# Antibody Fv variants against a bacterial AsnC/Lrp ligand binding domain protein

The target was a bacterial transcription regulator AsnC/Lrp ligand binding domain-containing protein.

Target sequence: MTKGYLLIKLVPGLEGEALSQIRATQGVVDVTLVFGQWDAIAVAEAKTLFELTKIVVGEIRGVQGVQDTTTLLEAEL

Starting Fv, numbered sequentially along each chain: VH: QVQLQESGPGLVKPSQTLSLTCSFSGFSSITSLSVLGWIRQPSGKGLEWLAHIFFNDEKYYNPSLKSRLTISKDTSKNQVSLKITSVTAADTAVYFCAHISLTISEGSYWGQGTLVTVSS VL: DIQMTQSTSSLSASVGDRVTITCRASQSIRKALNWYQQKPGKAVKLLIYYASSLQSGVPSRFSGSGSGTDYTLTISSLQQEDFATYFCQQLWDQPWTFGQGTKLEIK

The predicted pose of the binder on its target:
Amino acid sequence: MTKGYLLIKLVPGLEGEALSQIRATQGVVDVTLVFGQWDAIAVAEAKTLFELTKIVVGEIRGVQGVQDTTTLLEAEL
Amino acid sequence: QVQLQESGPGLVKPSQTLSLTCSFSGFSSITSLSVLGWIRQPSGKGLEWLAHIFFNDEKYYNPSLKSRLTISKDTSKNQVSLKITSVTAADTAVYFCAHISLTISEGSYWGQGTLVTVSS
Amino acid sequence: DIQMTQSTSSLSASVGDRVTITCRASQSIRKALNWYQQKPGKAVKLLIYYASSLQSGVPSRFSGSGSGTDYTLTISSLQQEDFATYFCQQLWDQPWTFGQGTKLEIK
């Protein structure tokens, strides 16, 4: 399994709808609201980096209320 | 300054193995959701994606050339390499390496390309 | 394989024109689409990624749009340096295929 941490910027006023859809996305295992420049951190898992890319590009980026995303990959050790 | 530069033999005889090396700088391939890849363009023709490699050594080969291709990287030298076995005239092309971001947070960069001619 | 079709292979325009170049995929590619500029003797330059995001350092006269199977690159006011060949590429499914290119020429 490959794990990615998505830093997500949300459109004000659409946070609830966006977070609900992000949490429901297959491959997303956790979503946490945060303070600061970014609004949420999502954890996504897939068997390959190619499959992880499809989650980020094909699913998360398309959610209404997601303004921007940056993907950090899990480092080993 | 992201830079990629291809290095190749220029001329290769039919049935030989074509070896290409790409040297890159100005980015790290270790932590991003990105690939280092090889693309070719025969004269006056379109672009064809050949192979790519992720930082974790996950690889892809275009099925049309799959058994003839080998991609590898040397992270300590900032190099990615491609080998194509049993070349024919159909393998004559300009060969490009590229760093392709698969996220919306970073852009992508190509080398200037290197011409390889397969001729006896 | 997902086929990418650029219906126009060559297009003539003048400096200052608004130019539109189209690209169609044989199936939905979920906006996983890049636009590139190629000039003879120069490295291929990324213009647009994820269908509509502008690459750093690319002039704002370039823009991209589209979803599903239909995508468009627009140059709002053509400049002398914009005469080049333009390619789309899908990054949704392997192999990551390209359109055949659209050559933009001086009228």

All structures and binding outcomes here were predicted by computation, and none was measured in an assay.

## Design 1: heavy p.Phe54Ile / light p.Tyr50Arg

Heavy Phe54 in CDR-H2 lay against target Leu49 and Phe50, and light Tyr50 in CDR-L2 against target Val57 and Arg61. Carrying heavy p.Phe54Ile / light p.Tyr50Arg, the binder formed a far weaker predicted interaction than the starting design, which remained the current lead. No reliable pose emerged, and the effects of removing the two aromatic rings could not be separated.

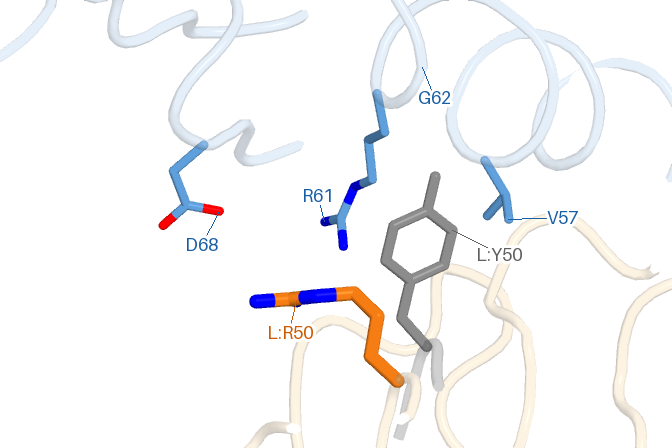
Light p.Tyr50Arg is shown with the old side chain in gray, the new one in orange, and target residues including Val57 and Arg61 in blue. Here and below, any dashes link polar atoms that lie close in one sampled model; some don't hold up in repeat predictions, and the text doesn't count them.

## Design 2: heavy p.Ser105Asn

Heavy Ser105 in CDR-H3 touched Thr70 on a target strand. In the p.Ser105Asn variant, predicted recognition was about equal to that of the current lead, so serine stayed. Asparagine hydrogen-bonded to target Asp68 instead, apparently an even trade.

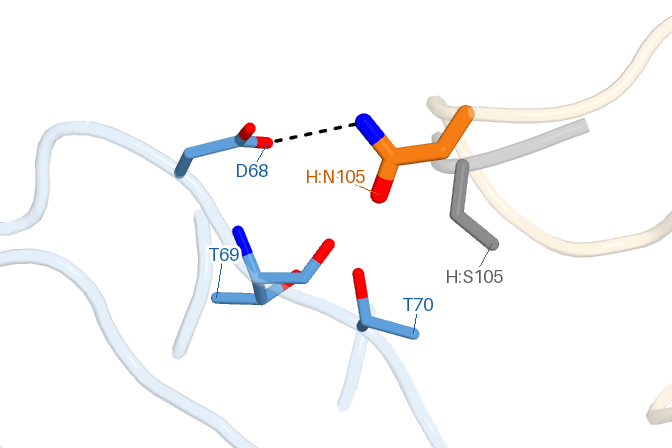
Heavy p.Ser105Asn is shown beside target Asp68, Thr69 and Thr70.

## Design 3: heavy p.Asn56Tyr

Heavy Asn56 in CDR-H2 rested on target Leu49. Taken on its own, p.Asn56Tyr was predicted to disfavor binding relative to the current lead and was dropped. Tyrosine reached target Leu73 and hydrogen-bonded to the Glu74 backbone, while heavy Phe55 lost its contact with Leu73. The larger ring may have displaced its neighbor.

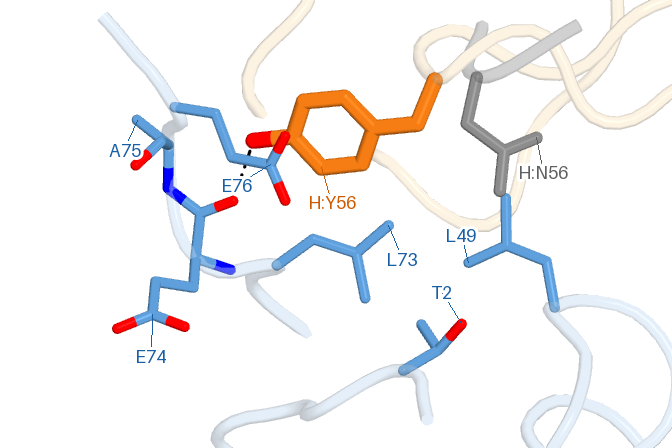
Heavy p.Asn56Tyr is shown with target Leu49, Leu73 and Glu74.

## Design 4: heavy p.Glu58Trp

Heavy Glu58 in CDR-H2 contacted target Thr48 and Leu49 and hydrogen-bonded to the backbone of Leu49 and Phe50. Carrying p.Glu58Trp, the binder had a far weaker modelled interaction than the current lead, which stood. The complex could not be placed with confidence. Glutamate probably capped the exposed amides at the start of a target helix, which tryptophan cannot do.

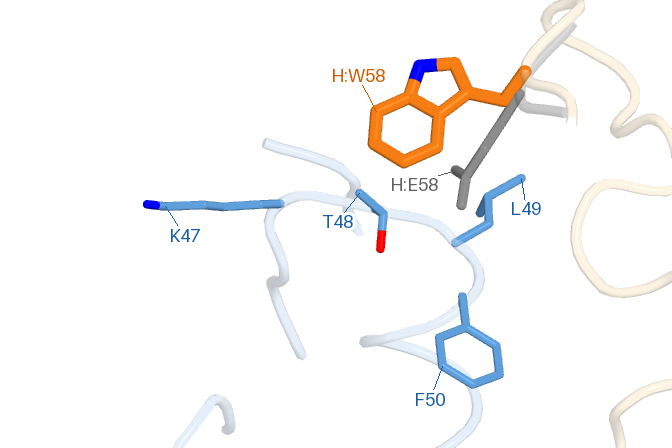
Heavy p.Glu58Trp is laid onto the earlier design's pose near target Thr48, Leu49 and Phe50.

## Design 5: heavy p.Glu58Ser

This edit replaced the same backbone-bonded glutamate with a small polar residue. In the p.Glu58Ser variant, computed recognition was far poorer than in the current lead, and glutamate stayed. The pose was again uncertain. Bulk alone therefore seemed an unlikely explanation at this position: serine probably lacked the necessary reach and charge.

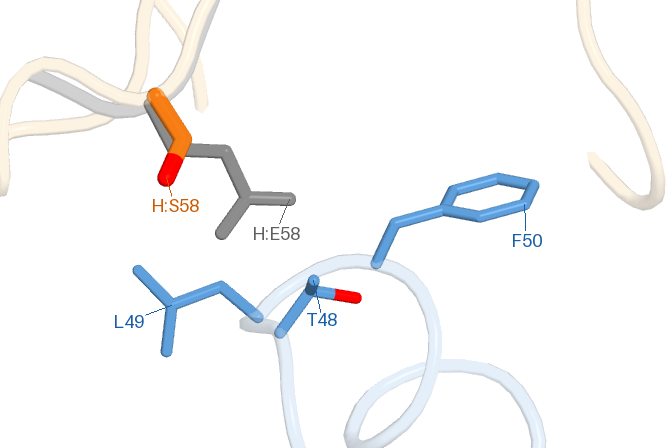
Heavy p.Glu58Ser is overlaid on the earlier design's pose beside target Thr48, Leu49 and Phe50.

## Design 6: light p.Trp92Tyr

Light Trp92 in CDR-L3 covered Lys54 and Gly58 on the target's helical face. By itself, p.Trp92Tyr appeared roughly binding-neutral in the prediction, leaving the current lead unchanged. Tyrosine kept only the Gly58 contact, and light Tyr50 lost target Val57. A smaller aromatic ring seemed sufficient.

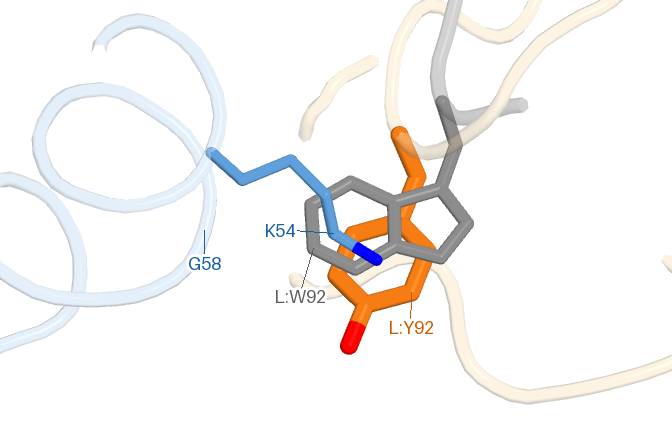
Light p.Trp92Tyr is shown against target Lys54 and Gly58.

## Design 7: heavy p.Ile104Gly

Heavy Ile104 in CDR-H3 leaned on target Arg61. Carrying p.Ile104Gly, the binder formed a stronger predicted interaction than the current lead and took its place. Glycine made no consistent target contact, so its contacts did not explain the gain. It may have relieved crowding or allowed an easier loop conformation.

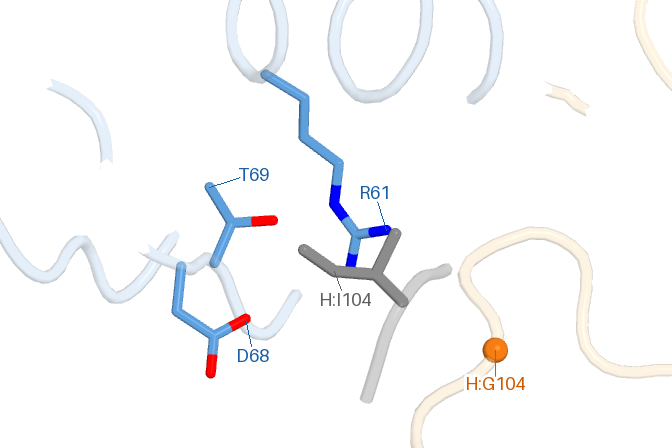
Heavy p.Ile104Gly is shown near target Arg61, Asp68 and Thr69.

## Design 8: heavy p.Leu33Phe

Heavy Leu33 in CDR-H1 nestled among target Leu49, Leu52, Thr53, Thr71 and Leu73. In the p.Leu33Phe variant, modelled recognition was poorer than in the current lead, and the edit was set aside. Phenylalanine retained these partners except Thr53, suggesting that a flat ring fitted less well than branched leucine.

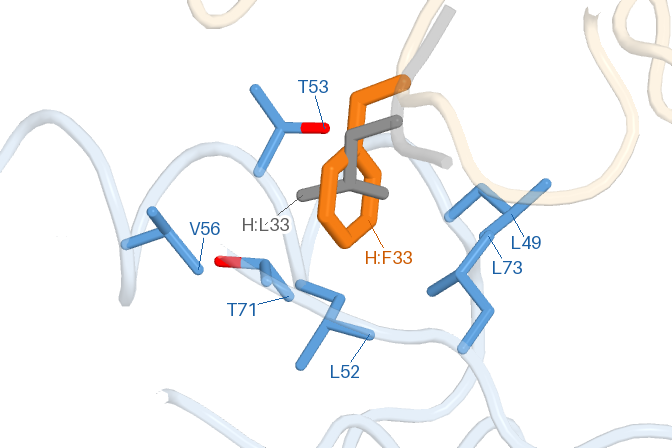
Heavy p.Leu33Phe is shown among target Leu49, Leu52, Thr53, Thr71 and Leu73.

## Design 9: heavy p.Leu33Ser

This edit put a short polar side chain where heavy Leu33 had bridged the target's helix and strand. Taken alone, p.Leu33Ser was predicted to disfavor binding, so the current lead kept leucine. Serine only grazed target Thr53 and Thr71, although heavy Thr103 gained contact with target Val56. Together with the phenylalanine result, this suggested a need for a medium-sized hydrophobic residue.

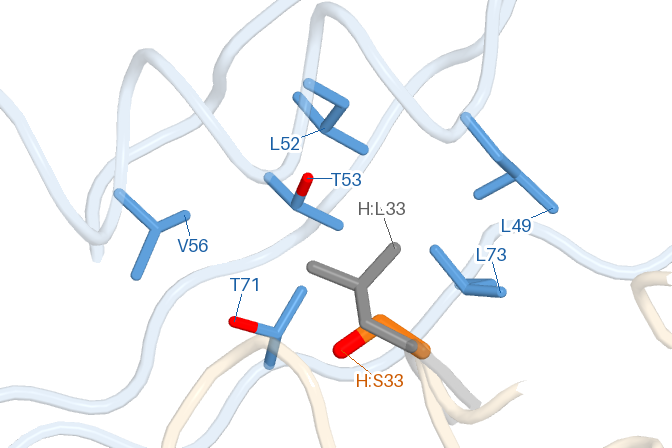
Heavy p.Leu33Ser is shown with target Leu49, Thr53, Val56 and Thr71.

## Design 10: light p.Tyr50Arg

Light Tyr50 still lay against target Val57 and Arg61. Carrying p.Tyr50Arg as its only new edit, the binder had a weaker computed interaction than the current lead, and tyrosine stayed. Arginine lost Val57 and sat against Arg61, where the positive charges probably repelled each other. This may also have contributed in design 1, although heavy p.Phe54Ile was never tested alone.

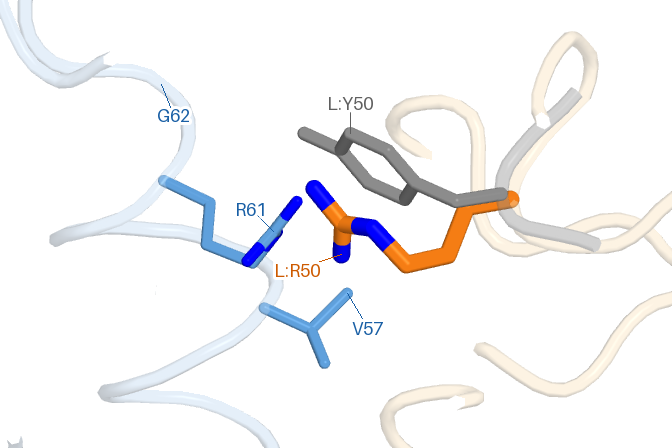
Light p.Tyr50Arg is shown beside target Val57, Arg61 and Gly62.

## Design 11: light p.Gln94Ile

Light Gln94 in CDR-L3 touched target Phe50. In the p.Gln94Ile variant, predicted recognition roughly matched the current lead, and the edit was not kept. Isoleucine also met Phe50, which gained heavy Tyr60 as a partner and lost light Trp96. Packing seemed to be redistributed without net benefit.

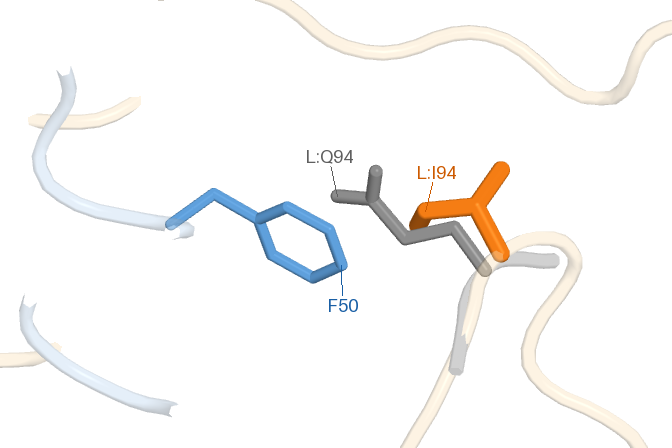
Light p.Gln94Ile is shown next to target Phe50.

## Design 12: heavy p.Glu58Leu

Heavy Glu58 touched target Thr48 and Leu49 and held the Leu49 and Phe50 backbone. On its own, p.Glu58Leu was predicted to disfavor binding strongly against the current lead and was discarded. Leucine touched Leu49 without the hydrogen bonds, and heavy Leu33, Phe55 and Asn56 all lost that target residue. New hydrogen bonds from heavy Ser105 to target Thr70 and the Thr69 backbone apparently did not compensate. Like tryptophan and serine, leucine pointed to the carboxylate as a likely anchor.

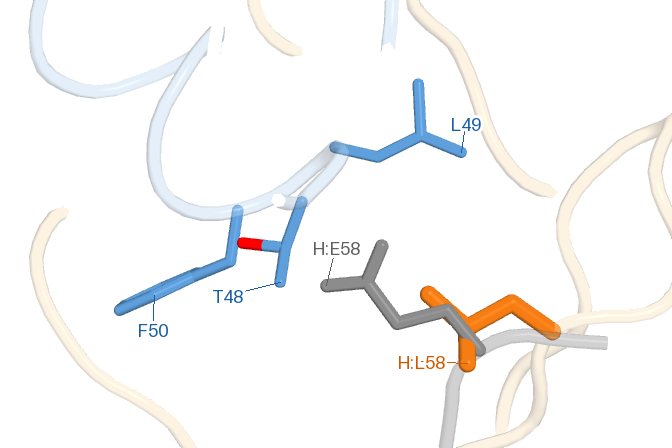
Heavy p.Glu58Leu is shown with target Thr48, Leu49 and Phe50.

## Design 13: heavy p.Thr103Asp / light p.Gln94Tyr

Heavy Thr103 in CDR-H3 hydrogen-bonded through its backbone to target Arg61, and light Gln94 touched target Phe50. Carrying heavy p.Thr103Asp / light p.Gln94Tyr, the binder formed a stronger predicted interaction than the current lead, and both edits were carried forward.

Aspartate kept the Arg61 bond and added hydrogen bonds to the backbone and side chain of target Thr71, while tyrosine lay against Phe50. Heavy Tyr60 gained target Phe50 and heavy Ser105 gained target Thr70. Heavy Leu33 lost target Leu49, and heavy Phe54 and light Trp96 lost Phe50. The strand bonds or the added ring may have helped, but neither edit was isolated.

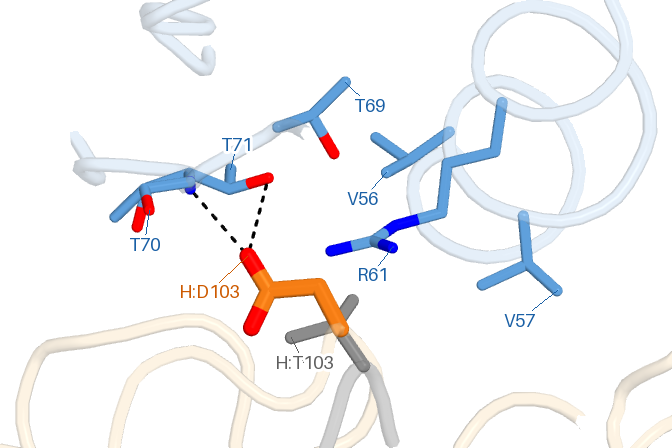
Heavy p.Thr103Asp is shown near target Arg61, Thr70 and Thr71.

## Design 14: heavy p.Asp103Phe / light p.Asp93Trp

Heavy Asp103 bonded to target Arg61 and Thr71, while light Asp93 in CDR-L3 only brushed target Phe50 and Lys54. In the heavy p.Asp103Phe / light p.Asp93Trp variant, computed recognition was far poorer than in the current lead, and neither edit was kept.

Phenylalanine met target Thr53 and Val57 without the hydrogen bonds, and tryptophan found no stable partner. Heavy Phe54 regained target Phe50, but heavy Ser105 lost target Thr70 and light Tyr50 lost target Arg61. Losing the strand bonds or the negative charge near Lys54 could each have contributed.

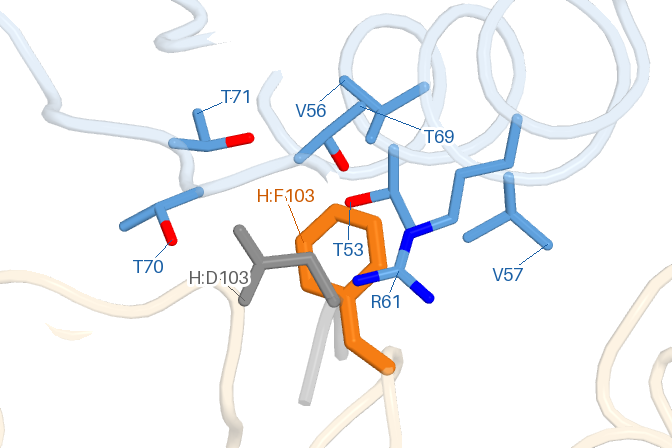
Heavy p.Asp103Phe is shown among target Thr53, Val57, Arg61 and Thr71.

## Design 15: light p.Trp96Phe

Light Trp96 in CDR-L3 no longer had a consistent target contact. Taken on its own, p.Trp96Phe was predicted to favor binding over the current lead and was adopted. Phenylalanine reached target Phe50, as did heavy Phe54 again, and heavy Leu33 regained target Leu49 while losing Val56. The backbone bond to target Arg61 passed from heavy Asp103 to Gly104, and light Arg30 lost its salt bridge with target Glu59. The smaller ring may have let the aromatic residues settle more closely around Phe50.

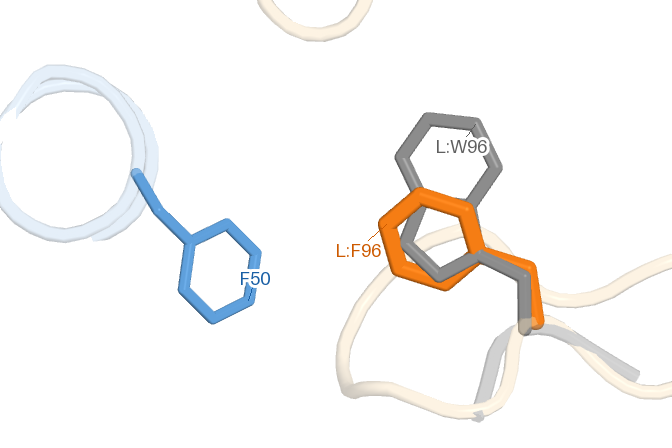
Light p.Trp96Phe is shown beside target Phe50.

## Heavy p.Thr103Asp/p.Ile104Gly with light p.Gln94Tyr/p.Trp96Phe

Design 15 ranked best overall, with far better predicted binding than the start and a confidently modelled interface.

Its sequence: VH: QVQLQESGPGLVKPSQTLSLTCSFSGFSSITSLSVLGWIRQPSGKGLEWLAHIFFNDEKYYNPSLKSRLTISKDTSKNQVSLKITSVTAADTAVYFCAHISLDGSEGSYWGQGTLVTVSS VL: DIQMTQSTSSLSASVGDRVTITCRASQSIRKALNWYQQKPGKAVKLLIYYASSLQSGVPSRFSGSGSGTDYTLTISSLQQEDFATYFCQQLWDYPFTFGQGTKLEIK

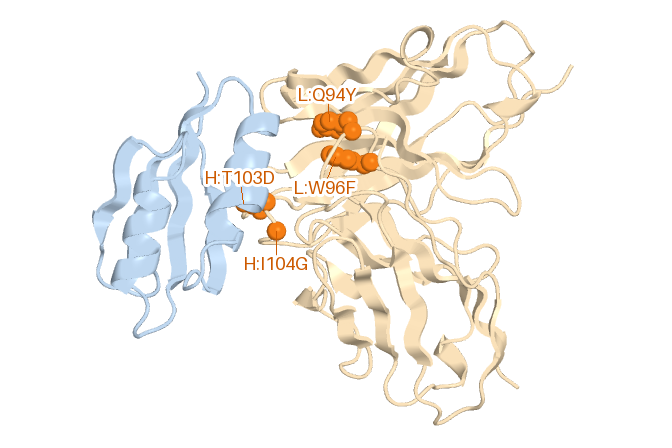
The whole complex is shown with the target in pale blue, the binder in pale orange, and side chains that differ from the start as orange spheres.

## What the predictions favored

At the start of the target helix, the predictions favored heavy Glu58 bonding to the Leu49 and Phe50 backbone; aromatic, small polar and aliphatic replacements all fared far worse. Nearby, they preferred leucine at heavy 33 over a larger ring or a small polar residue. Target Phe50 was best surrounded by aromatic side chains: heavy Phe54 and Tyr60 with light Tyr94 and Phe96.

In CDR-H3, the models favored glycine at heavy 104. The best design also had heavy Asp103 bonding to target Thr71 and light Asp93 pairing with target Lys54, though neither was tested alone. Tyrosine at light 92 and asparagine at heavy 105 were tolerated without gain.

The predictions argued against removing the heavy 58 carboxylate, placing tyrosine at heavy 56, putting positive charge at light 50 beside target Arg61, or exchanging both heavy Asp103 and light Asp93 for bulky aromatics.